Shaping a minibinder against an antibiotic biosynthesis monooxygenase

The starting design was a helical minibinder of 88 residues that lay against an antibiotic biosynthesis monooxygenase, covering one face of a helix and the loop after it. All structures and outcomes here were computed, and none has been tested at the bench.

The target sequence: MGDGFRGCARPIHSHDPELGMIRSLLRMKVKPGRERAFAALFEERQIPERAMAIPGCLSVELSIIDAGEILSTALWASPEAYQGWLNSPGRVDDIAALLPLLANVPDAVSPSEICEILLTSSQPVSGD

The starting binder: NEEEEEKRYRKLSKALVKYVLEYEGLELSEEEIDELADDFLDALLEAIEEKGLAAAFHFALEAVRERLRNPPKRLQKAIEEARKRKQQ

Predicted complex (target, then binder):
């Protein structure tokens, strides 16, 4: 076999702009009490802005799940857009810089998760 | 380019070594840290190439811990001395 071809074809008109959108999630455990320092360094390194500069990046958020646990999420127009971010060489430097703030545990960084967006809803801010 | 990329990964390797040393409570000189990071670098690059950067993180940390348990010959005495100092 060895064929990397997916062979999946949808010749039918399923061109909804939300089709193919994904959300990436990365969970990180940080040293207790270092959550705001982590966020400050994340911001100082302009990680959200650098991700947003990748074509197809729609939004980036950094949030706290619980004491010592941070969630980094981003919305991508397509898997290819997300792959563009993954190929960014600056990510290596970011990890090296943030590493001292991570908790000293084997699973301090969980594997990235990918969610296909099946449904979305938004409220127009200016259209009320 | 290859040269800038290698420097970037050497920096990451050194950061991972320091992170594990902190966890283990071991103190090594900067020269000893550089030697350990150089020893670890090939394993780090292989893990990143095979698994991608994020997925390789856990593997990389365990690989550094293993090197502290079974260090390269030229670092064995330095690590033994660091463990003795920790016990003091």
């Amino acid at each position: 076999m060895g064929d990397g071809f997916r062979g999946c074809a949808r010749p039918i008109h399923s061109h909804d702009p939300e089709l193919g959108m994904i959300r990436s999630l990365l969970r990180m455990k940080v040293k207790p009490g270092r959550e705001r320092a982590f966020a400050a360094l994340f911001e100082e390194r302009q990680i959200p802005e650098r991700a947003m500069a990748i074509p197809g990046c729609l939004s980036v958020e950094l949030s706290i799940i619980d004491a010592g646990e941070i969630l980094s999420t981003a919305l991508w127009a397509s898997p290819e857009a997300y792959q563009g971010w993954l190929n960014s060489p600056g990510r290596v430097d970011d990890i090296a810089a943030l590493l001292p703030l991570l908790a000293n545990v084997p699973d301090a960084v969980s594997p990235s998760e990918i969610c296909e967006i099946l449904l979305t809803s938004s409220q127009p801010v200016s259209g009320d | 380019n290859e040269e800038e990329e290698e420097k970037r990964y050497r920096k990451l390797s050194k950061a991972l070594v320091k992170y594990v040393l902190e966890y283990e409570g071991l103190e090594l000189s900067e020269e000893e840290i550089d030697e350990l990071a150089d020893d670890f670098l090939d394993a780090l690059l292989e893990a990143i190439e095979e698994k991608g950067l994020a997925a390789a993180f856990h593997f990389a940390l365990e690989a550094v811990r293993e090197r502290l348990r079974n260090p390269p010959k030229r670092l064995q005495k330095a690590i033994e001395e660091a463990r003795k100092r920790k016990q003091q």

Along the binder's first helix, Tyr9, Leu12, Ala15, Leu16 and Tyr19 covered a nonpolar stripe formed by the target's Val92, Ile95, Ala96 and Leu99. Binder Arg8 and Glu22 made salt bridges to target Asp93 and Lys31. From a loop and the third helix, binder Leu53, Phe57 and His58 reached a stretch from target Arg91 to Val109.

Each step made several substitutions in the reference, meaning the best design up to then, so an outcome belongs to the whole set.

The first step, p.Leu53Met + p.Phe57Leu + p.Glu62Pro, scored below the starting design. Binder Met53 kept only Ile95 of its target neighbours, and the smaller Leu57 gave up Leu99, Leu102 and Val109 for Ile95. Binder His58 also lost target Pro106, perhaps because proline disturbed the third helix.

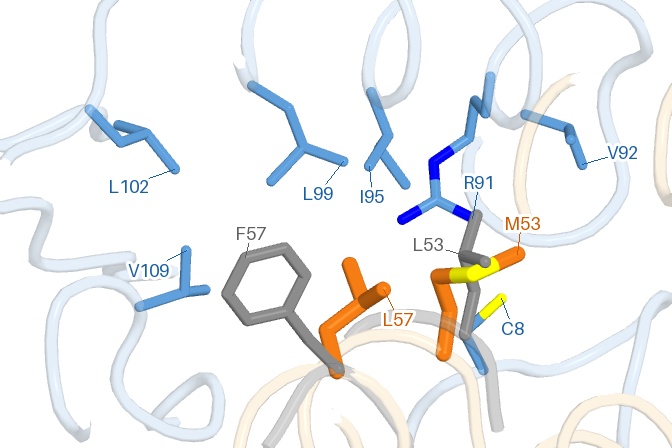
The binder's p.Leu53Met and p.Phe57Leu near target Ile95, Leu99 and Val109, with old side chains gray, new ones orange and target residues blue. Here and below, any dashes link polar atoms that lie close in one sampled model; the text follows the consensus of the predictions, so the two can differ.

Next came p.Arg8Met + p.Tyr19His, which scored below the reference. Binder His19 kept most of the tyrosine's contacts and added a hydrogen bond to target Asn104. Neutral Met8 could not pair with target Asp93 and no longer reached Pro89. That may have been the cost, even though binder Lys11 took over the salt bridge.

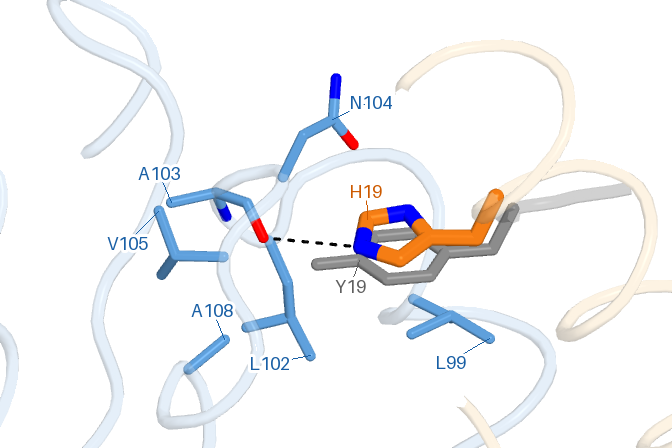
The substitution p.Tyr19His beside target Leu99, Leu102, Ala103 and Asn104.

With p.Tyr19Ala + p.Leu53Lys + p.Ala54Asp, the design scored above the reference and replaced it. The binder settled into a different position. Its Ala19 only grazed target Leu99, but Lys53 lay against target Leu86 and hydrogen-bonded to Asn87 and, through its backbone, to Arg91. Binder Asp54 met target Tyr82 and Leu86 and made backbone hydrogen bonds with Ser112. This polar anchor plausibly outweighed the lost tyrosine. In the third helix, binder Phe57 now rested on target Ile95, His58 left Pro106, and Arg65 bonded to the Val105 backbone.

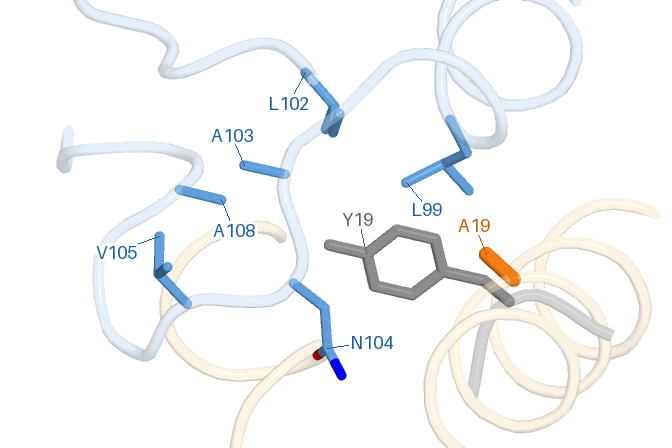
The substitution p.Tyr19Ala beside target Leu99, Leu102, Ala103 and Asn104.

The combination p.Phe57Gln + p.Glu62Trp + p.Arg65Lys scored far below the new reference. Binder Gln57 left target Ile95 to hydrogen-bond with Arg91, Trp62 hardly reached Pro106, and Lys65 lacked the arginine's bonds to Asn104 and Val105. The anchor lost backbone bonds too, suggesting that the changes carried into the neighbouring loop.

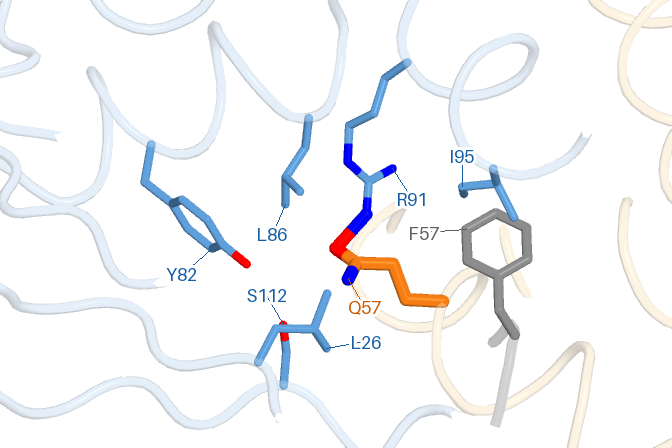
The substitution p.Phe57Gln near target Arg91 and Ile95.

Step five, p.Arg8Met + p.Leu16Asn + p.Lys53Leu, also scored far below the reference. The variant could not be placed reliably, so its contacts are unknown. It had removed the binder side chains that paired with target Asp93 and Asn87 and put a polar amide where leucine had covered Leu99, any of which could have mattered.

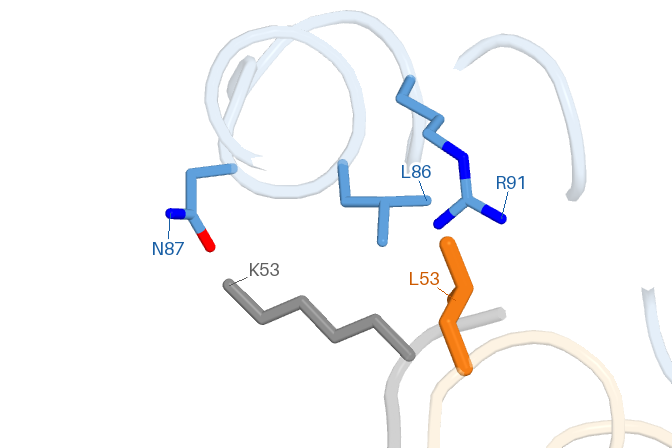
The substitution p.Lys53Leu, laid onto the earlier design's pose, with target Leu86, Asn87 and Arg91.

For p.Leu12Ile + p.Glu24His, the score fell far below the reference. Binder Ile12 still touched target Val92 and Ala96 but missed Ile95, perhaps because isoleucine branches closer to the backbone. Binder position 24 had no lasting contact in either form. Elsewhere, binder Glu62 came near the like charge of target Asp107, and Lys53 and Arg65 lost their bonds to target Arg91 and Val105.

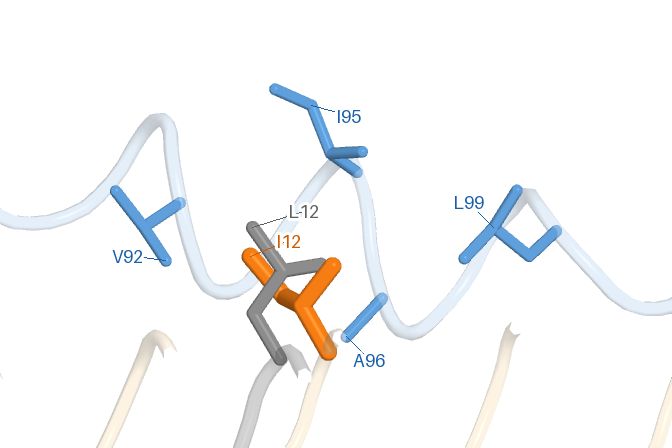
The substitution p.Leu12Ile among target Val92, Ile95, Ala96 and Leu99.

The set p.Arg8Val + p.Lys53Gln + p.Leu61Tyr scored far below the reference. Binder Val8 could not form the salt bridge, Gln53 lost the bonds to target Asn87 and Arg91, and Tyr61 moved off Leu99 toward Val105 and Pro106. New salt bridges, from binder Lys11 to target Asp93 and binder Asp54 to target Arg91, apparently did not compensate.

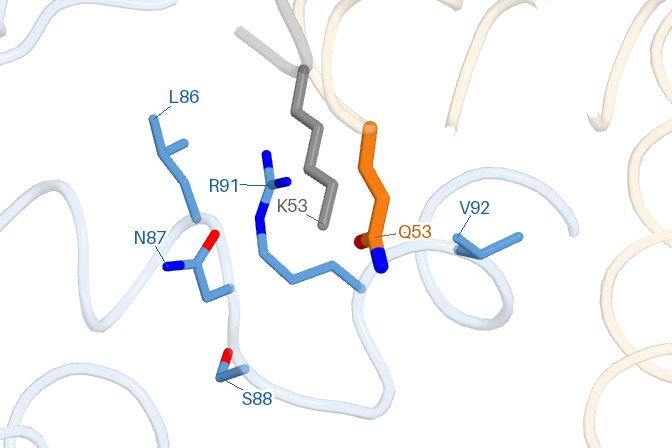
The substitution p.Lys53Gln near target Leu86, Asn87 and Arg91.

Then p.Arg8Met + p.Ala55Gly + p.Arg65Ile landed far below the reference. Binder Met8 stayed against target Pro89 and Val92 but left Asp93 to Lys11, while Ile65 traded hydrogen bonds for a nonpolar contact with target Pro106. Binder Gly55 gave up only a faint touch on target Pro111, so the two arginines looked like the larger loss.

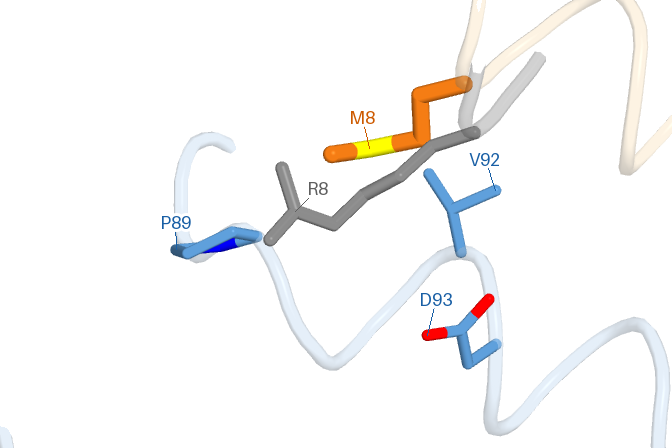
The substitution p.Arg8Met beside target Pro89, Val92 and Asp93.

A design carrying p.Lys53Arg + p.Phe57Glu scored below the reference. Binder Arg53 kept the bond to target Asn87 but lost Leu86 and Arg91. Binder Glu57 stayed on target Ile95 and gained a salt bridge to Arg91, yet a carboxylate was probably a poorer cover for that nonpolar surface than a ring.

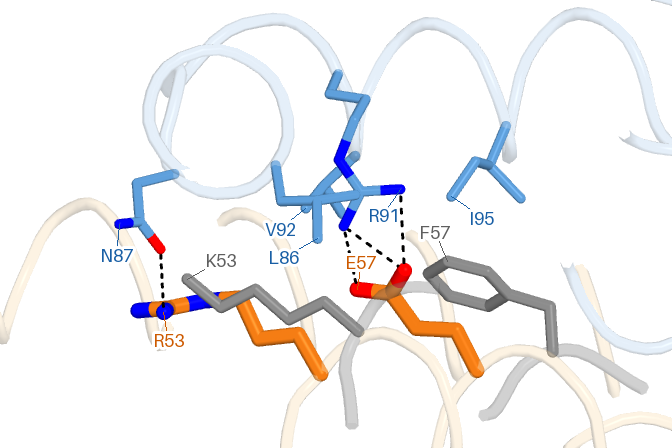
The substitutions p.Lys53Arg and p.Phe57Glu near target Asn87, Arg91 and Ile95.

The pair p.Arg8Lys + p.Tyr9Val scored far below the reference. No dependable arrangement emerged, leaving no contacts to explain it. Lysine kept the positive charge, so either the shape of binder Arg8 or the bulk of Tyr9 over target Val92 may have mattered.

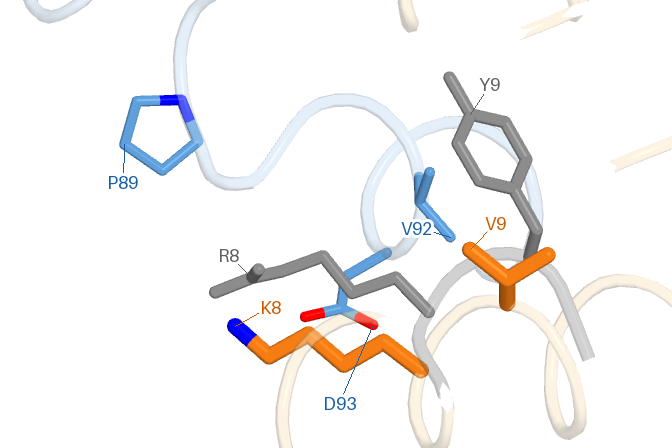
The substitutions p.Arg8Lys and p.Tyr9Val with target Pro89, Val92 and Asp93.

Step eleven, p.Glu24Gln + p.Lys53Ile + p.Asp54Pro, came in far below the reference. Again the binder's position was uncertain. Isoleucine could not have made the lysine's bond to target Asn87, and proline, which is rigid and lacks a backbone NH, may have obstructed the pairing with target Ser112.

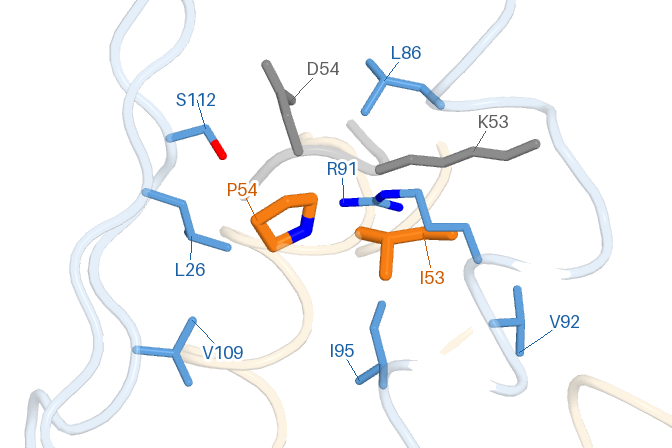
The substitutions p.Lys53Ile and p.Asp54Pro, laid onto the earlier design's pose, near target Leu86, Arg91 and Ser112.

With p.Asp54Val + p.Ala55Ser, the score dropped far below the reference. Binder Val54 kept target Leu86 but lost Tyr82 and Ser112, and Ser55 found no partner. Binder Lys53, though unchanged, let go of target Leu86 and Arg91. The aspartate seemed to help hold the whole loop in place.

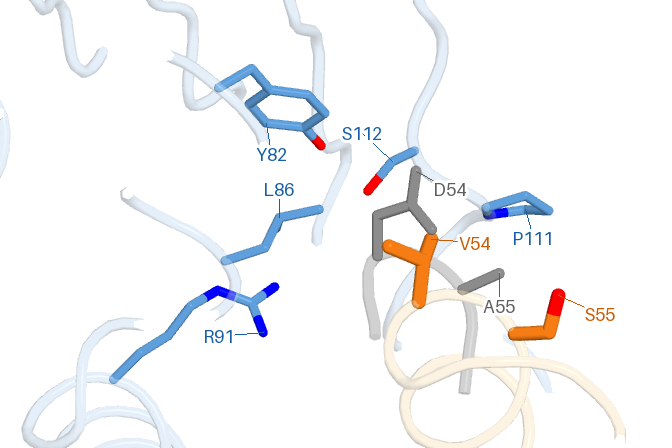
The substitutions p.Asp54Val and p.Ala55Ser near target Tyr82, Leu86 and Ser112.

The step p.Leu16Phe + p.Ala55Gly scored above the reference, and both substitutions were carried forward. Binder Phe16 sat on target Leu99 as leucine had, possibly covering it more fully. Binder Gly55 had no lasting contact, but its flexibility may have helped Asp54 form a new hydrogen bond to target Tyr82. Binder Arg65 lost its bond to target Val105, which was therefore dispensable here. The same glycine had been in step eight, so it did not ensure a gain.

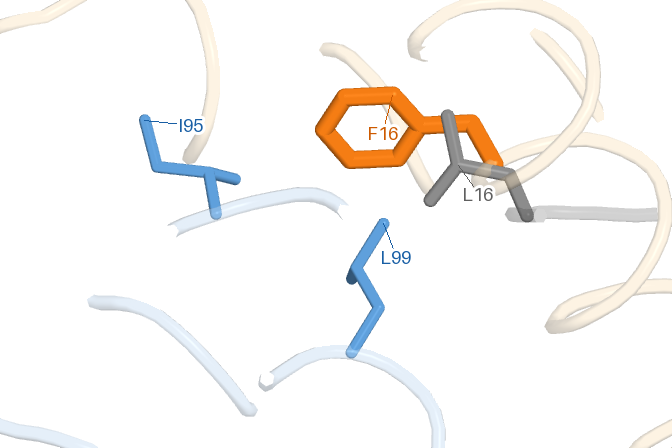
The substitution p.Leu16Phe beside target Ile95 and Leu99.

Next, p.Asp42Glu + p.Ala56Phe + p.Gln87Ala scored above that design and became the reference. Binder positions 42 and 87 stayed clear of the target. The new Phe56 covered target Ile95, while binder Phe57 moved from Ile95 back to Leu99, Leu102 and Val109. Spreading two rings over this nonpolar patch is the likeliest explanation, though Phe56 was not tried alone. Binder His58 left target Val109 and Ser110 and now held Pro106.

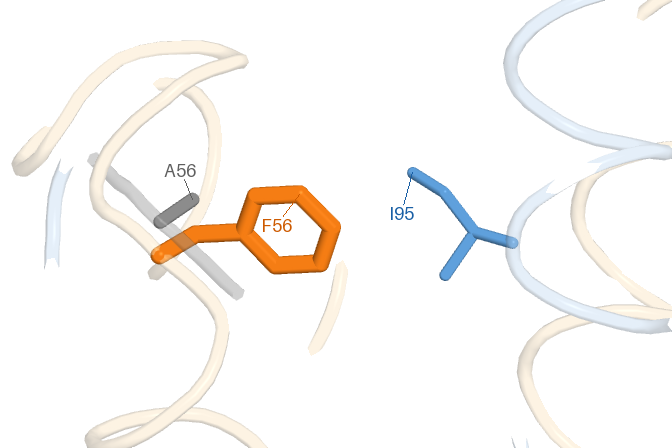
The substitution p.Ala56Phe beside target Ile95.

The trio p.Phe16Glu + p.Asp54Gln + p.Leu61His scored far below the reference. Binder Glu16 put a charge against target Leu99, and His61 made only glancing contacts. The longer Gln54 reached target Ile114 but lost Leu86 and the hydrogen bonds to Tyr82 and Ser112. The salt bridge from binder Glu22 to target Lys31 also went, so the damage appeared widespread.

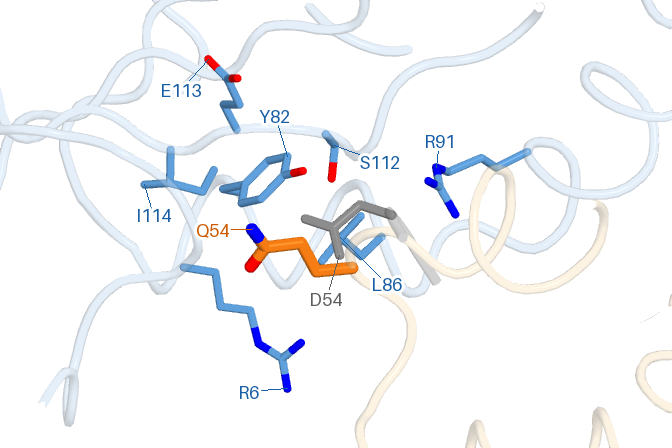
The substitution p.Asp54Gln among target Tyr82, Leu86, Ser112 and Ile114.

For p.Arg8Leu + p.Tyr9Met + p.Ala15Gln, the result was far below the reference. The modelling gave no trustworthy placement. The binder had lost its arginine for target Asp93 and its ring over Val92, and glutamine may have crowded the spot where Ala15 met target Ala96.

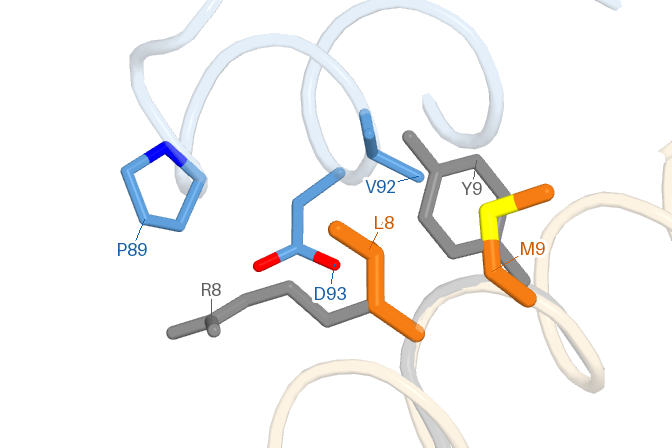
The substitutions p.Arg8Leu and p.Tyr9Met, laid onto the earlier design's pose, with target Pro89, Val92 and Asp93.

Step seventeen, p.Leu12Val + p.Asp54Ile + p.Phe57Val, scored far below the reference. The binder moved on the target, although its Val12 kept the leucine's neighbours. Binder Ile54 still touched target Tyr82 and Leu86 but lost the aspartate's hydrogen bonds, and the short Val57 no longer reached target Leu99 or Leu102. Both the anchor and the nonpolar cover seemed to suffer.

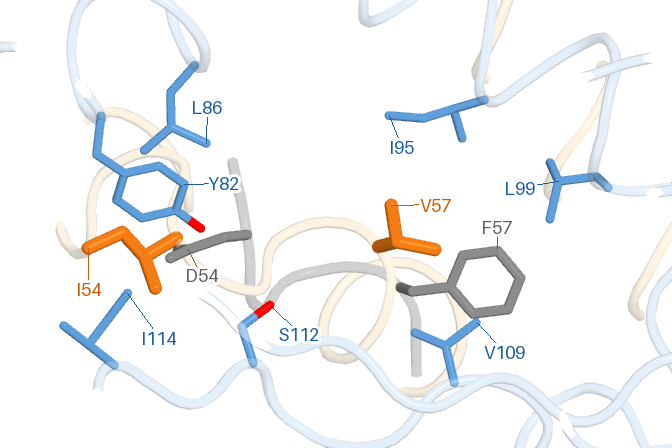
The substitutions p.Asp54Ile and p.Phe57Val near target Tyr82, Leu86, Leu99 and Val109.

The variant p.Phe16Met + p.Lys53Leu + p.His58Gln scored below the reference. Binder Met16 stayed on target Leu99, while Gln58 exchanged Pro106 for a bond to the Val109 backbone. Binder Leu53 kept its backbone bond to target Arg91 but lost Leu86 and Asn87. Binder Asp54 swapped its backbone pairing with target Ser112 for another hydrogen bond to that residue, again suggesting that the two loop positions worked together.

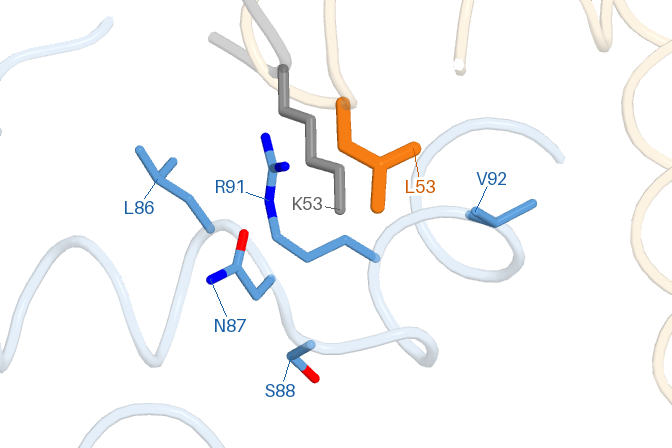
The substitution p.Lys53Leu near target Leu86, Asn87 and Arg91.

The best design overall came from step fourteen. It carried p.Leu16Phe + p.Tyr19Ala + p.Asp42Glu + p.Leu53Lys + p.Ala54Asp + p.Ala55Gly + p.Ala56Phe + p.Gln87Ala, scored far above the start, and had a confidently predicted interface.

Its sequence: NEEEEEKRYRKLSKAFVKAVLEYEGLELSEEEIDELADDFLEALLEAIEEKGKDGFFHFALEAVRERLRNPPKRLQKAIEEARKRKAQ

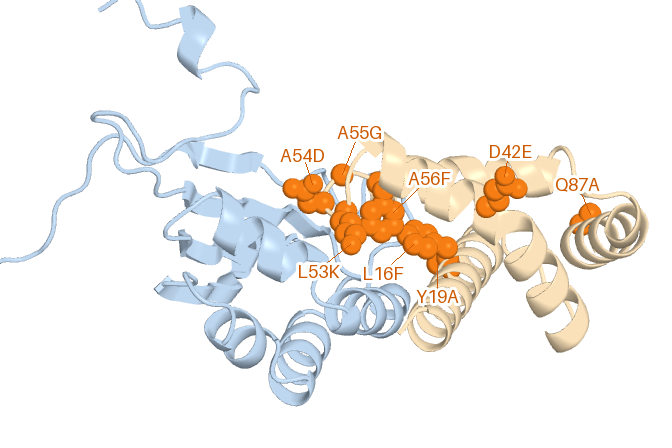
The final complex, with the target pale blue, the binder pale orange and side chains that differ from the start as orange spheres.

Although no substitution was tested alone, the predictions favored a nonpolar centre with polar anchors around it. On the binder's first helix, that meant Tyr9 over target Val92, Leu12 among Val92, Ile95 and Ala96, a small Ala15 opposite Ala96, and Phe16 on Leu99. On its third helix, Phe56 covered target Ile95, Phe57 covered Leu99, Leu102 and Val109, and His58 bonded to the Pro106 backbone. The large side chain at binder position 19 could be spared.

At the edges, the predictions favored binder Arg8 against target Asp93, with Glu22 still paired to target Lys31 and Tyr23 against Asn104. In the binder's loop they favored Lys53 for target Leu86, Asn87 and Arg91, and a short, polar Asp54 for Tyr82 and Ser112, followed by glycine. They disfavored sets that replaced binder Arg8, Lys53 or Asp54, even with similar residues, put branching near the backbone at position 12, placed polar groups at 16 or 57, or shrank Phe57. Extra salt bridges did not rescue designs that gave up these features.